# An antibody Fv against a DUF2922 domain-containing protein

The target, a DUF2922 domain-containing protein from Candidatus Epulonipiscium sp.: MDTNKVLEMIFVADDGGKITISVPSPKEGLTDQEVDAVMDGIIEANIFSNNHGSLVEKSGARKVTKTIEEITLQ

The starting Fv: VH: QVQLVQSGAEVKKPGSSVKVSCKASGGTESHYSPSWVRQAPGQGLEWMGGIIPTSGTTNYAQKFQGRVTITADESTSTAYMELSSLRSEDTAVYYCARALLLIDLILFWGQGTLVTVSS VL: DIQMTQSPSSLSASVGDRVTITCRASQSIDQRLNWYQQKPGKAPKLLIYAASQLQSGVPSRFSGSGSGTDFTLTISSLQPEDFATYYCQQTYDDVWTFGQGTKVEIK

Predicted complex (target, then binder):
């Protein structure tokens, strides 16, 4: 059984579009405040602009856990 | 936009120390982790270490452990890297950088400081 | 420290060629691997993060893949501006490590 964890950070861009930046295998014990602070840094750094413009505001964040259990076939 | 300006080139004798400074402007200092990366002439990049701004915790590559000291002064937005017991193999361009932890990206780089170690 | 080994150390290719660079970690690093491009006299530039995520402003001819110990950077159709040295970097632990670099020369 494989368990994969990803942190998704969701932003609003200049044109109102939503952009997600994902962190694979986030460290255990990550607090809401730490994520919030990193998202502020991402906006300030302005290195994730695209056709929608710059990231201008935080929309949300979530930790996604996916579990894969293979079914054995004959 | 974050900009990093490093102190000027230095010529040092073997056995001495060098301290390179790196001043940041245009950003919130507590958002970023100062990091140092060097590159000897014609060689690849070597990560030397970094400092977590909120805790002051340092991490050094084993190759430099015991010889490198990385510090930061938040009041002046300046980071420092001091390398002691210099050898000719330490001749390199020393880059300061700022990283965003959690996503672990090196985002902003200084112009580099050439340190030449010669007898 | 986690060792990162790149292959090849250098290569020559023509404009339009598909170029593949590999990076191997001494232990599993999941997907916590970045790719940087460095041109002579310049600081490195981030291309790929989290093994496969294309950084903003990077042409779509660049792609990354892999997880665990084996990773690949691919340039689908080499352009004259892609003449550079490429580095992988692991960020799995608190001591980060670069690969030794792959120099790409355009013929």
């Amino acid at each position: 059984m494989d368990t994969n964890k990803v942190l998704e950070m969701i932003f609003v861009a200049d044109d109102g579009g939503k952009i997600t930046i994902s962190v694979p295998s986030p460290k255990e014990g990550l607090t809401d405040q730490e994520v919030d602070a990193v998202m502020d840094g991402i906006i300030e750094a302005n290195i994730f602009s695209n056709n929608h413009g710059s990231l201008v505001e935080k929309s949300g964040a979530r930790k996604v856990t996916k579990t894969i259990e293979e079914i054995t076939l004959q | 936009q974050v900009q990093l300006v490093q102190s000027g080139a230095e010529v040092k004798k073997p056995g001495s120390s060098v301290k390179v400074s790196c001043k940041a402007s245009g950003g919130t200092e507590s958002h970023y982790s100062p990091s140092w990366v060097r590159q000897a002439p014609g060689q690849g990049l070597e990560w030397m270490g970094g400092i977590i701004p909120t805790s002051g915790t340092t991490n050094y590559a084993q190759k430099f452990q015991g010889r490198v000291t990385i510090t930061a002064d938040e009041s002046t937005s300046t980071a420092y890297m001091e390398l002691s017991s210099l050898r000719s193999e330490d001749t390199a361009v020393y880059y300061c950088a700022r990283a965003l932890l959690l996503i672990d990206l090196i985002l902003f780089w200084g112009q580099g400081t050439l340190v030449t170690v010669s007898s | 420290d986690i060792q990162m080994t790149q292959s090849p150390s250098s290569l020559s290719a023509s404009v339009g060629d598909r170029v593949t660079i590999t990076c191997r970690a001494s232990q599993s690093i999941d997907q916590r691997l970045n790719w940087y491009q460095q041109k002579p006299g310049k600081a490195p530039k981030l291309l790929i993060y989290a093994a496969s995520q294309l950084q903003s402003g990077v042409p779509s001819r660049f792609s990354g893949s892999g997880s665990g110990t084996d990773f690949t950077l691919t340039i689908s159709s080499l352009q004259p501006e892609d003449f550079a040295t490429y580095y992988c970097q692991q960020t799995y632990d608190d001591v980060w490590t670069f690969g030794q670099g792959t120099k790409v020369e355009i013929k």

Binder residues carry the prefix VH or VL, and numbering runs sequentially along each chain. Every structure and every change in binding here comes from computation, not measurement.

The site on the target has three parts. A helix running from Glu34 to Ala45 faces the binder's CDR-H1 and CDR-H3. A strand and loop around Pro24 and Ser25 face CDR-L1, and a loop carrying Ile47 and Phe48 faces CDR-L2. Each step alters the running best and is judged against it.

## CDR-H3 and its neighbours

Does the pair VH Leu101→Phe and VH Leu102→Phe leave affinity intact? No, predicted affinity drops, so we keep the starting design. Both sit in CDR-H3, where position 101 only grazes the target with either side chain. VH Leu102, however, nestles among target Leu7, Leu30, Val35 and Val38, and phenylalanine trades Leu7 and Val35 for Glu34. A rigid ring may fit this aliphatic patch less well, though the two substitutions are not tested apart.

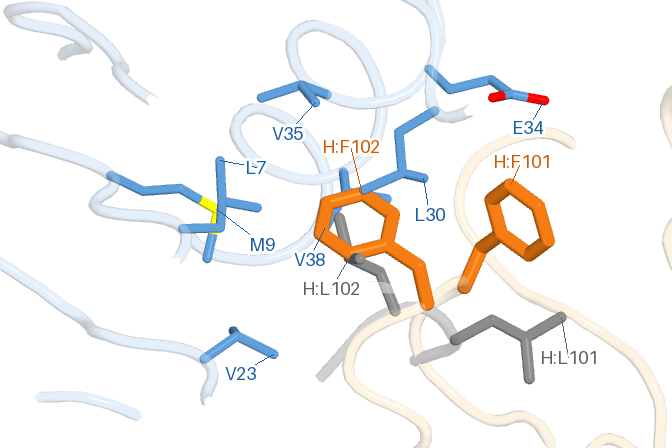
VH Leu101→Phe and Leu102→Phe, with old side chains in gray and new ones in orange, near target Leu7, Leu30, Glu34, Val35 and Val38 in blue. Each close-up shows one of several predicted models, with close polar atoms joined by dashes; the discussion ignores those that don't recur across predictions.

Should we worry about what VH Phe108→Ile does to binding? Yes, binding is predicted to worsen, and phenylalanine stays. At this end of CDR-H3, either residue rests on target Ala45. Contacts shift elsewhere: the VH amino terminus reaches the target, but VH Leu100 loses target Ile42 and VH Leu102 loses target Leu7. Perhaps the ring helps position the rest of the loop.

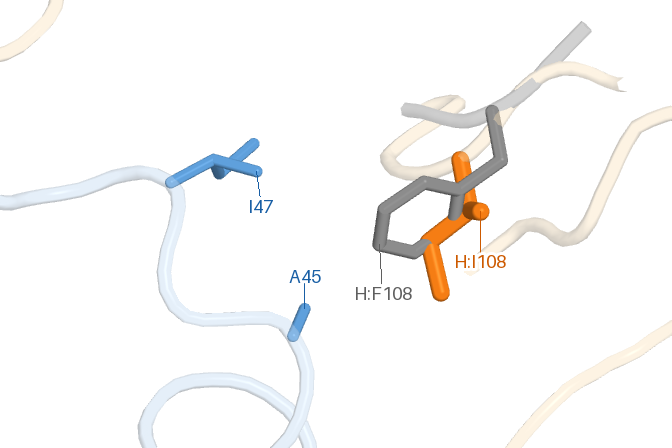
VH Phe108→Ile beside target Ala45 and Ile47.

Do VL Asp30→Glu and VL Gln55→Ile make the Fv bind better? No, it is predicted to bind worse, and the pair is set aside. In CDR-L1, aspartate lies against target Ser25 and hydrogen-bonds to it, whereas the longer glutamate hardly meets it. Nearby, VL Arg32 loses its bond to the backbone of target Pro24. In CDR-L2, position 55 exchanges a hydrogen bond to the backbone of target Ile47 for contact with Phe48. This step alone cannot apportion the loss.

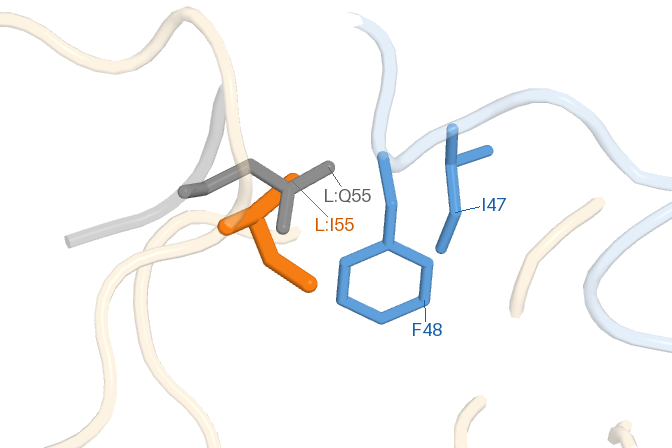
VL Gln55→Ile beside target Ile47 and Phe48.

If the VH Phe108→Pro variant were made, would it lose grip on the target? Yes, its modelled grip loosens greatly, and it is discarded. The ring that leans on target Ala45 is gone, and the complex cannot be placed reliably enough to read new contacts. Proline restricts the backbone and lacks an amide hydrogen, so it may distort the base of CDR-H3.

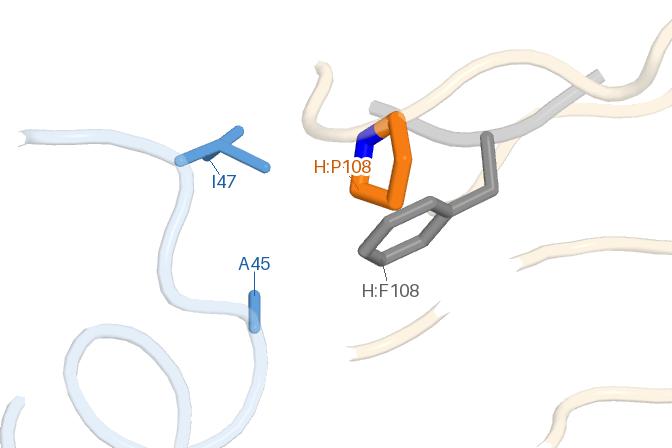
VH Phe108→Pro with target Ala45 and Ile47.

Are VH Ile103→Leu and VL Tyr49→Ser expected to increase affinity? No, a decrease is expected, and neither is kept. In CDR-H3, isoleucine touches target Val23, Ile42 and Phe48, while leucine, branched differently, misses Val23. The framework tyrosine lies against target Phe48, but the small serine finds no lasting partner. VL also loses packing at target Pro24 and Ser25. Either substitution could be responsible.

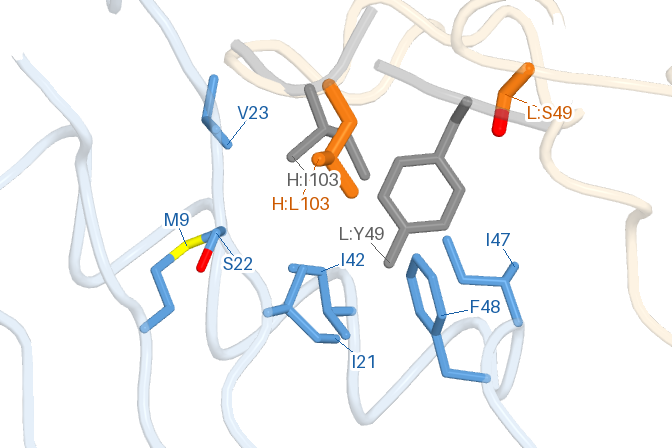
VH Ile103→Leu and VL Tyr49→Ser near target Val23, Ile42 and Phe48.

What, in brief, is the effect of VH Ile103→Arg on binding? Strongly negative, in the prediction, so isoleucine remains. No trustworthy arrangement of the complex emerges, leaving us to reason from the old contacts. Target Val23, Ile42 and Phe48 form a greasy surface, which probably offers a long, charged side chain nothing in return for shedding its water.

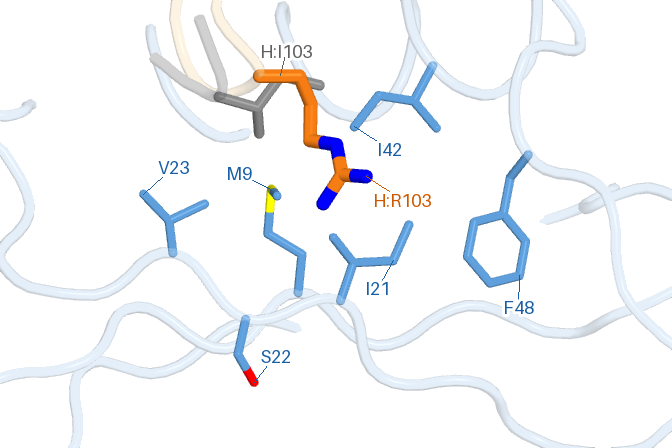
VH Ile103→Arg near target Val23, Ile42 and Phe48.

Does affinity survive VH Thr28→Val together with VH Leu100→Gly? No, computed affinity falls sharply, and the running best is unchanged. The CDR-H1 threonine hydrogen-bonds to target Glu44, and valine lacks its hydroxyl. The CDR-H3 leucine covers target Gly41 and Ile42, and glycine would remove that cover while making the loop more flexible. Both losses are plausible causes, but the variant's position on the target is too uncertain to confirm either.

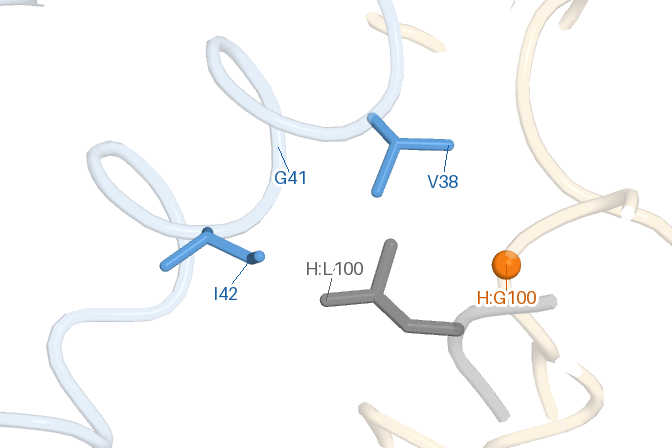
VH Leu100→Gly beside target Val38, Gly41 and Ile42.

## CDR-L1 and CDR-L2

Should we worry about what VL Gln55→Ile does on its own? No, it is predicted to enhance binding, and it becomes the running best. Glutamine's hydrogen bond to the backbone of target Ile47 gives way to packing against Ile47 and Phe48, although VH Ile103 loses target Ile42. A nonpolar side chain seems to suit this hydrophobic loop better than a polar one. We can now also infer that VL Asp30→Glu is the likely liability in the earlier pair.

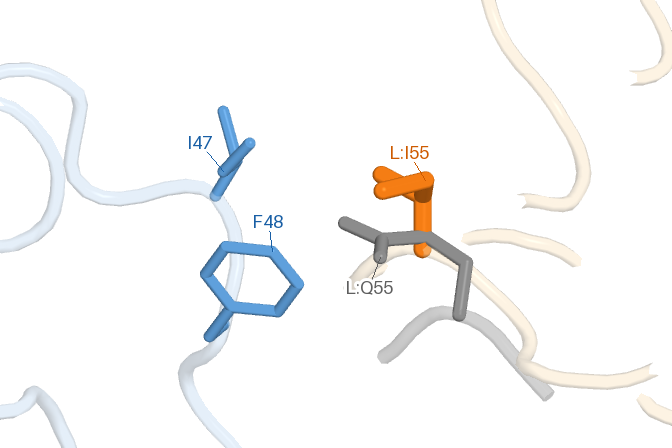
VL Gln55→Ile with target Ile47 and Phe48.

Do VL Gln31→Arg and VL Ala50→Thr make the Fv bind better? Yes, predicted binding goes up, and both are carried forward. These positions, in CDR-L1 and CDR-L2 respectively, touch target Pro24 before and after. VL Arg32 gains a hydrogen bond to the backbone of target Ser25, while VL Ser56 loses one to the backbone of target Ser49. The larger side chains may enclose the proline more snugly, but the contacts neither clearly explain the gain nor single out a substitution.

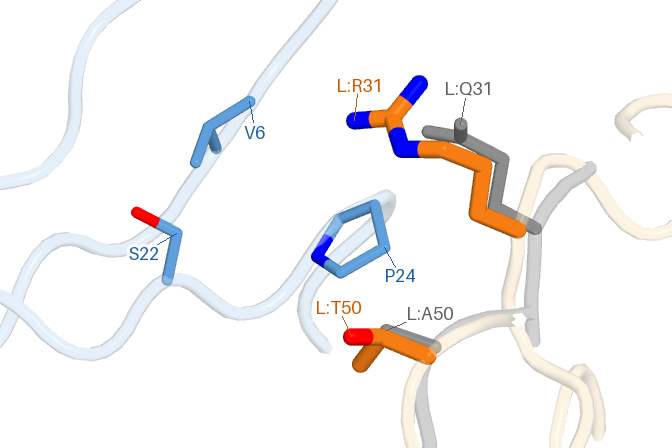
VL Gln31→Arg and Ala50→Thr near target Val6, Ser22 and Pro24.

## Across the VH and VL faces

If we made VH Leu102→Gly with VL Ile55→Gln, would the Fv lose grip? Yes, its grip is predicted to loosen a great deal, and we keep neither. Leucine fills the patch around target Leu30, Val35 and Val38, whereas glycine merely skims the surface. Glutamine restores the bond to the backbone of target Ile47 and touches Phe48, yet it undoes a favorable substitution. The emptied hydrophobic patch probably adds to that cost.

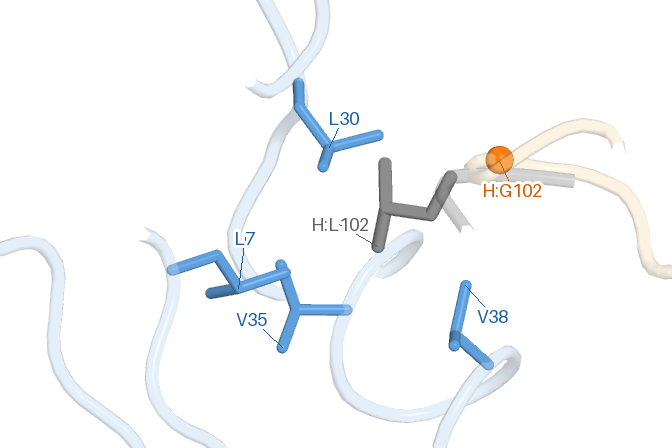
VH Leu102→Gly near target Leu7, Leu30, Val35 and Val38.

Are VL Tyr49→Lys and VL Asp93→Phe expected to raise affinity? No, a large decrease is expected, and the running best stands. Lysine still reaches target Phe48, but puts a charge where an aromatic ring was. In CDR-L3, the aspartate's backbone hydrogen-bonds to target Lys27, while phenylalanine makes no consistent contact. CDR-L1 also loses packing on target Pro24 and Ser25. Since that happens with VL Ser49 too, the tyrosine may support the VL face, though it is never changed alone.

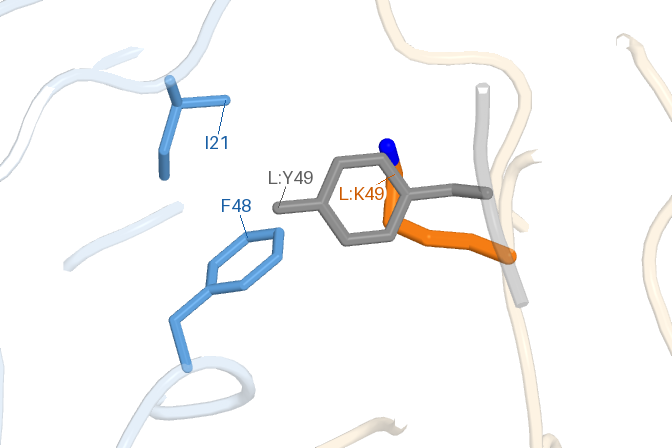
VL Tyr49→Lys beside target Ile21 and Phe48.

What is the predicted effect of VH Leu101→Pro with VL Ser56→Arg? Positive, and both join the running best. Proline settles against target Val38, which leucine only brushes, and may stiffen CDR-H3. In CDR-L2, arginine keeps serine's packing and backbone hydrogen bond with target Ile47. It gives up target Ser49, but hydrogen-bonds to Asn46 and Ser54 and lies along Asn46 and Phe48. Its long stem and polar tip seem suited to this mixed surface, although the credit belongs to the pair.

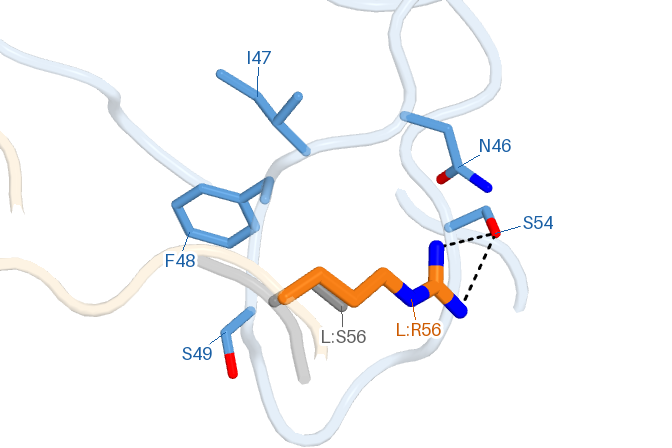
VL Ser56→Arg near target Asn46, Ile47, Phe48, Ser49 and Ser54.

Do VH Tyr32→Ile and VH Leu102→Pro leave affinity intact? No, modelled affinity drops steeply, and both are rejected. In CDR-H1, isoleucine cannot replace tyrosine's hydrogen bond to target Glu44, and VH His31 loses its own bond there. Proline at VH 102 retains target Val38 but gives up Leu30 and Val35. Two holds on the helix are eroded at once, which may explain the size of the fall.

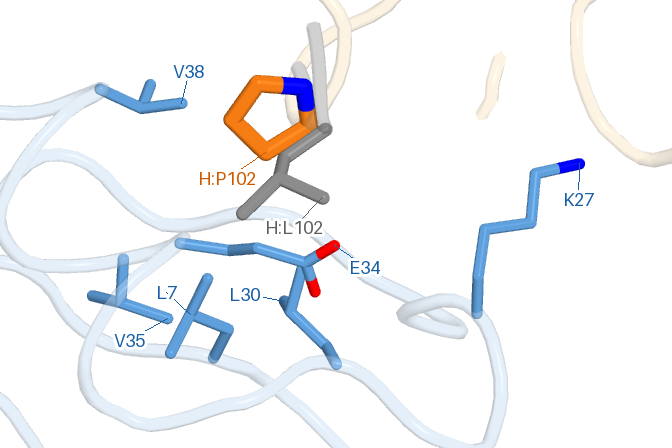
VH Leu102→Pro near target Leu30, Val35 and Val38.

Is there cause for concern in VH Ile103→Leu with VL Arg31→Tyr? Yes, binding is predicted to worsen, so the running best stays. Here isoleucine rests on target Val23, and leucine adds Ile21 and Phe48. Tyrosine, like arginine, touches target Pro24. The contacts do not explain the loss, a reminder that touching more residues need not mean fitting better.

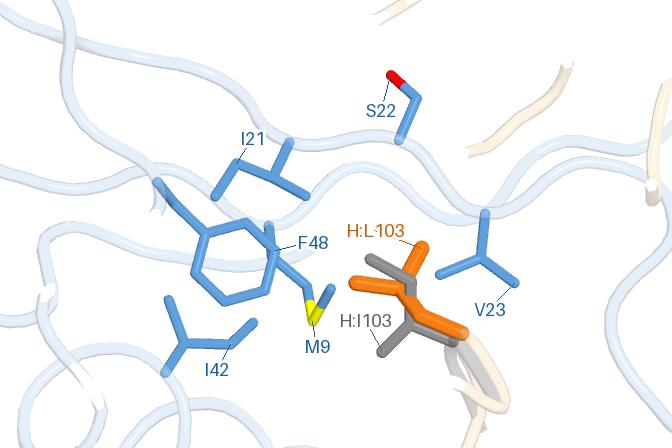
VH Ile103→Leu near target Ile21, Val23 and Phe48.

Do VH Leu102→Trp and VL Arg56→Leu make the Fv bind better? No, it is predicted to bind far worse, and neither is retained. Tryptophan keeps target Leu30 and Val38 but exchanges Val35 for Lys27, suggesting that it is too bulky to sit as leucine does. At VL 56, leucine holds on to target Ile47 but cannot make arginine's hydrogen bonds to Asn46 and Ser54. Both changes may contribute.

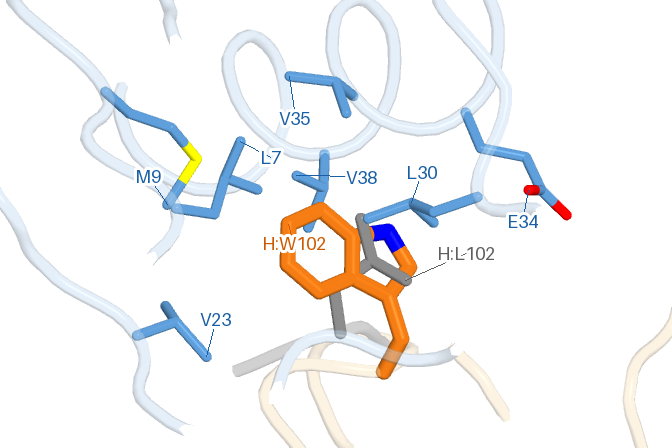
VH Leu102→Trp near target Lys27, Leu30, Val35 and Val38.

## The whole interface

The best design overall carries VH Leu101→Pro with VL Gln31→Arg, Ala50→Thr, Gln55→Ile and Ser56→Arg. It is predicted to bind far better than the start, and its interface is modelled with confidence.

Its sequence: VH: QVQLVQSGAEVKKPGSSVKVSCKASGGTESHYSPSWVRQAPGQGLEWMGGIIPTSGTTNYAQKFQGRVTITADESTSTAYMELSSLRSEDTAVYYCARALPLIDLILFWGQGTLVTVSS VL: DIQMTQSPSSLSASVGDRVTITCRASQSIDRRLNWYQQKPGKAPKLLIYTASQLIRGVPSRFSGSGSGTDFTLTISSLQPEDFATYYCQQTYDDVWTFGQGTKVEIK

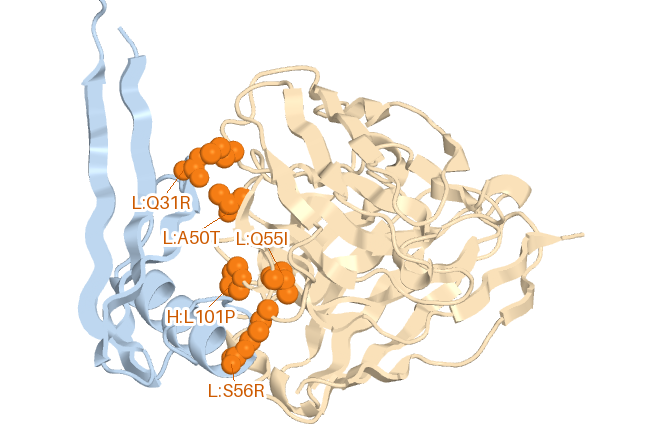
The final complex, with the target in pale blue, the binder in pale orange and the side chains that differ from the start as orange spheres.

So what does this target want? The predictions favor a hydrophobic CDR-H3, with VH Leu100, Pro101 and Leu102 along the helix, VH Ile103 on target Val23 and VH Leu107 on target Ile47. Around it, they favor hydrogen-bonding side chains: VH Thr28, His31 and Tyr32 for target Glu44, VL Asp30 for target Ser25, and VL Arg32 for the backbone of target Pro24, a residue also flanked by VL Arg31 and Thr50. The target's Ile47 loop is best served by nonpolar VL Ile55 beside the long, polar-tipped VL Arg56.

Single substitutions argue against arginine at VH 103 and against isoleucine or proline in place of VH Phe108. Paired ones suggest, less firmly, that we avoid aromatic rings, glycine or proline at VH 102, leucine at VH 103, a longer acid at VL 30, and the loss of VL Tyr49 or of the hydroxyls that reach target Glu44.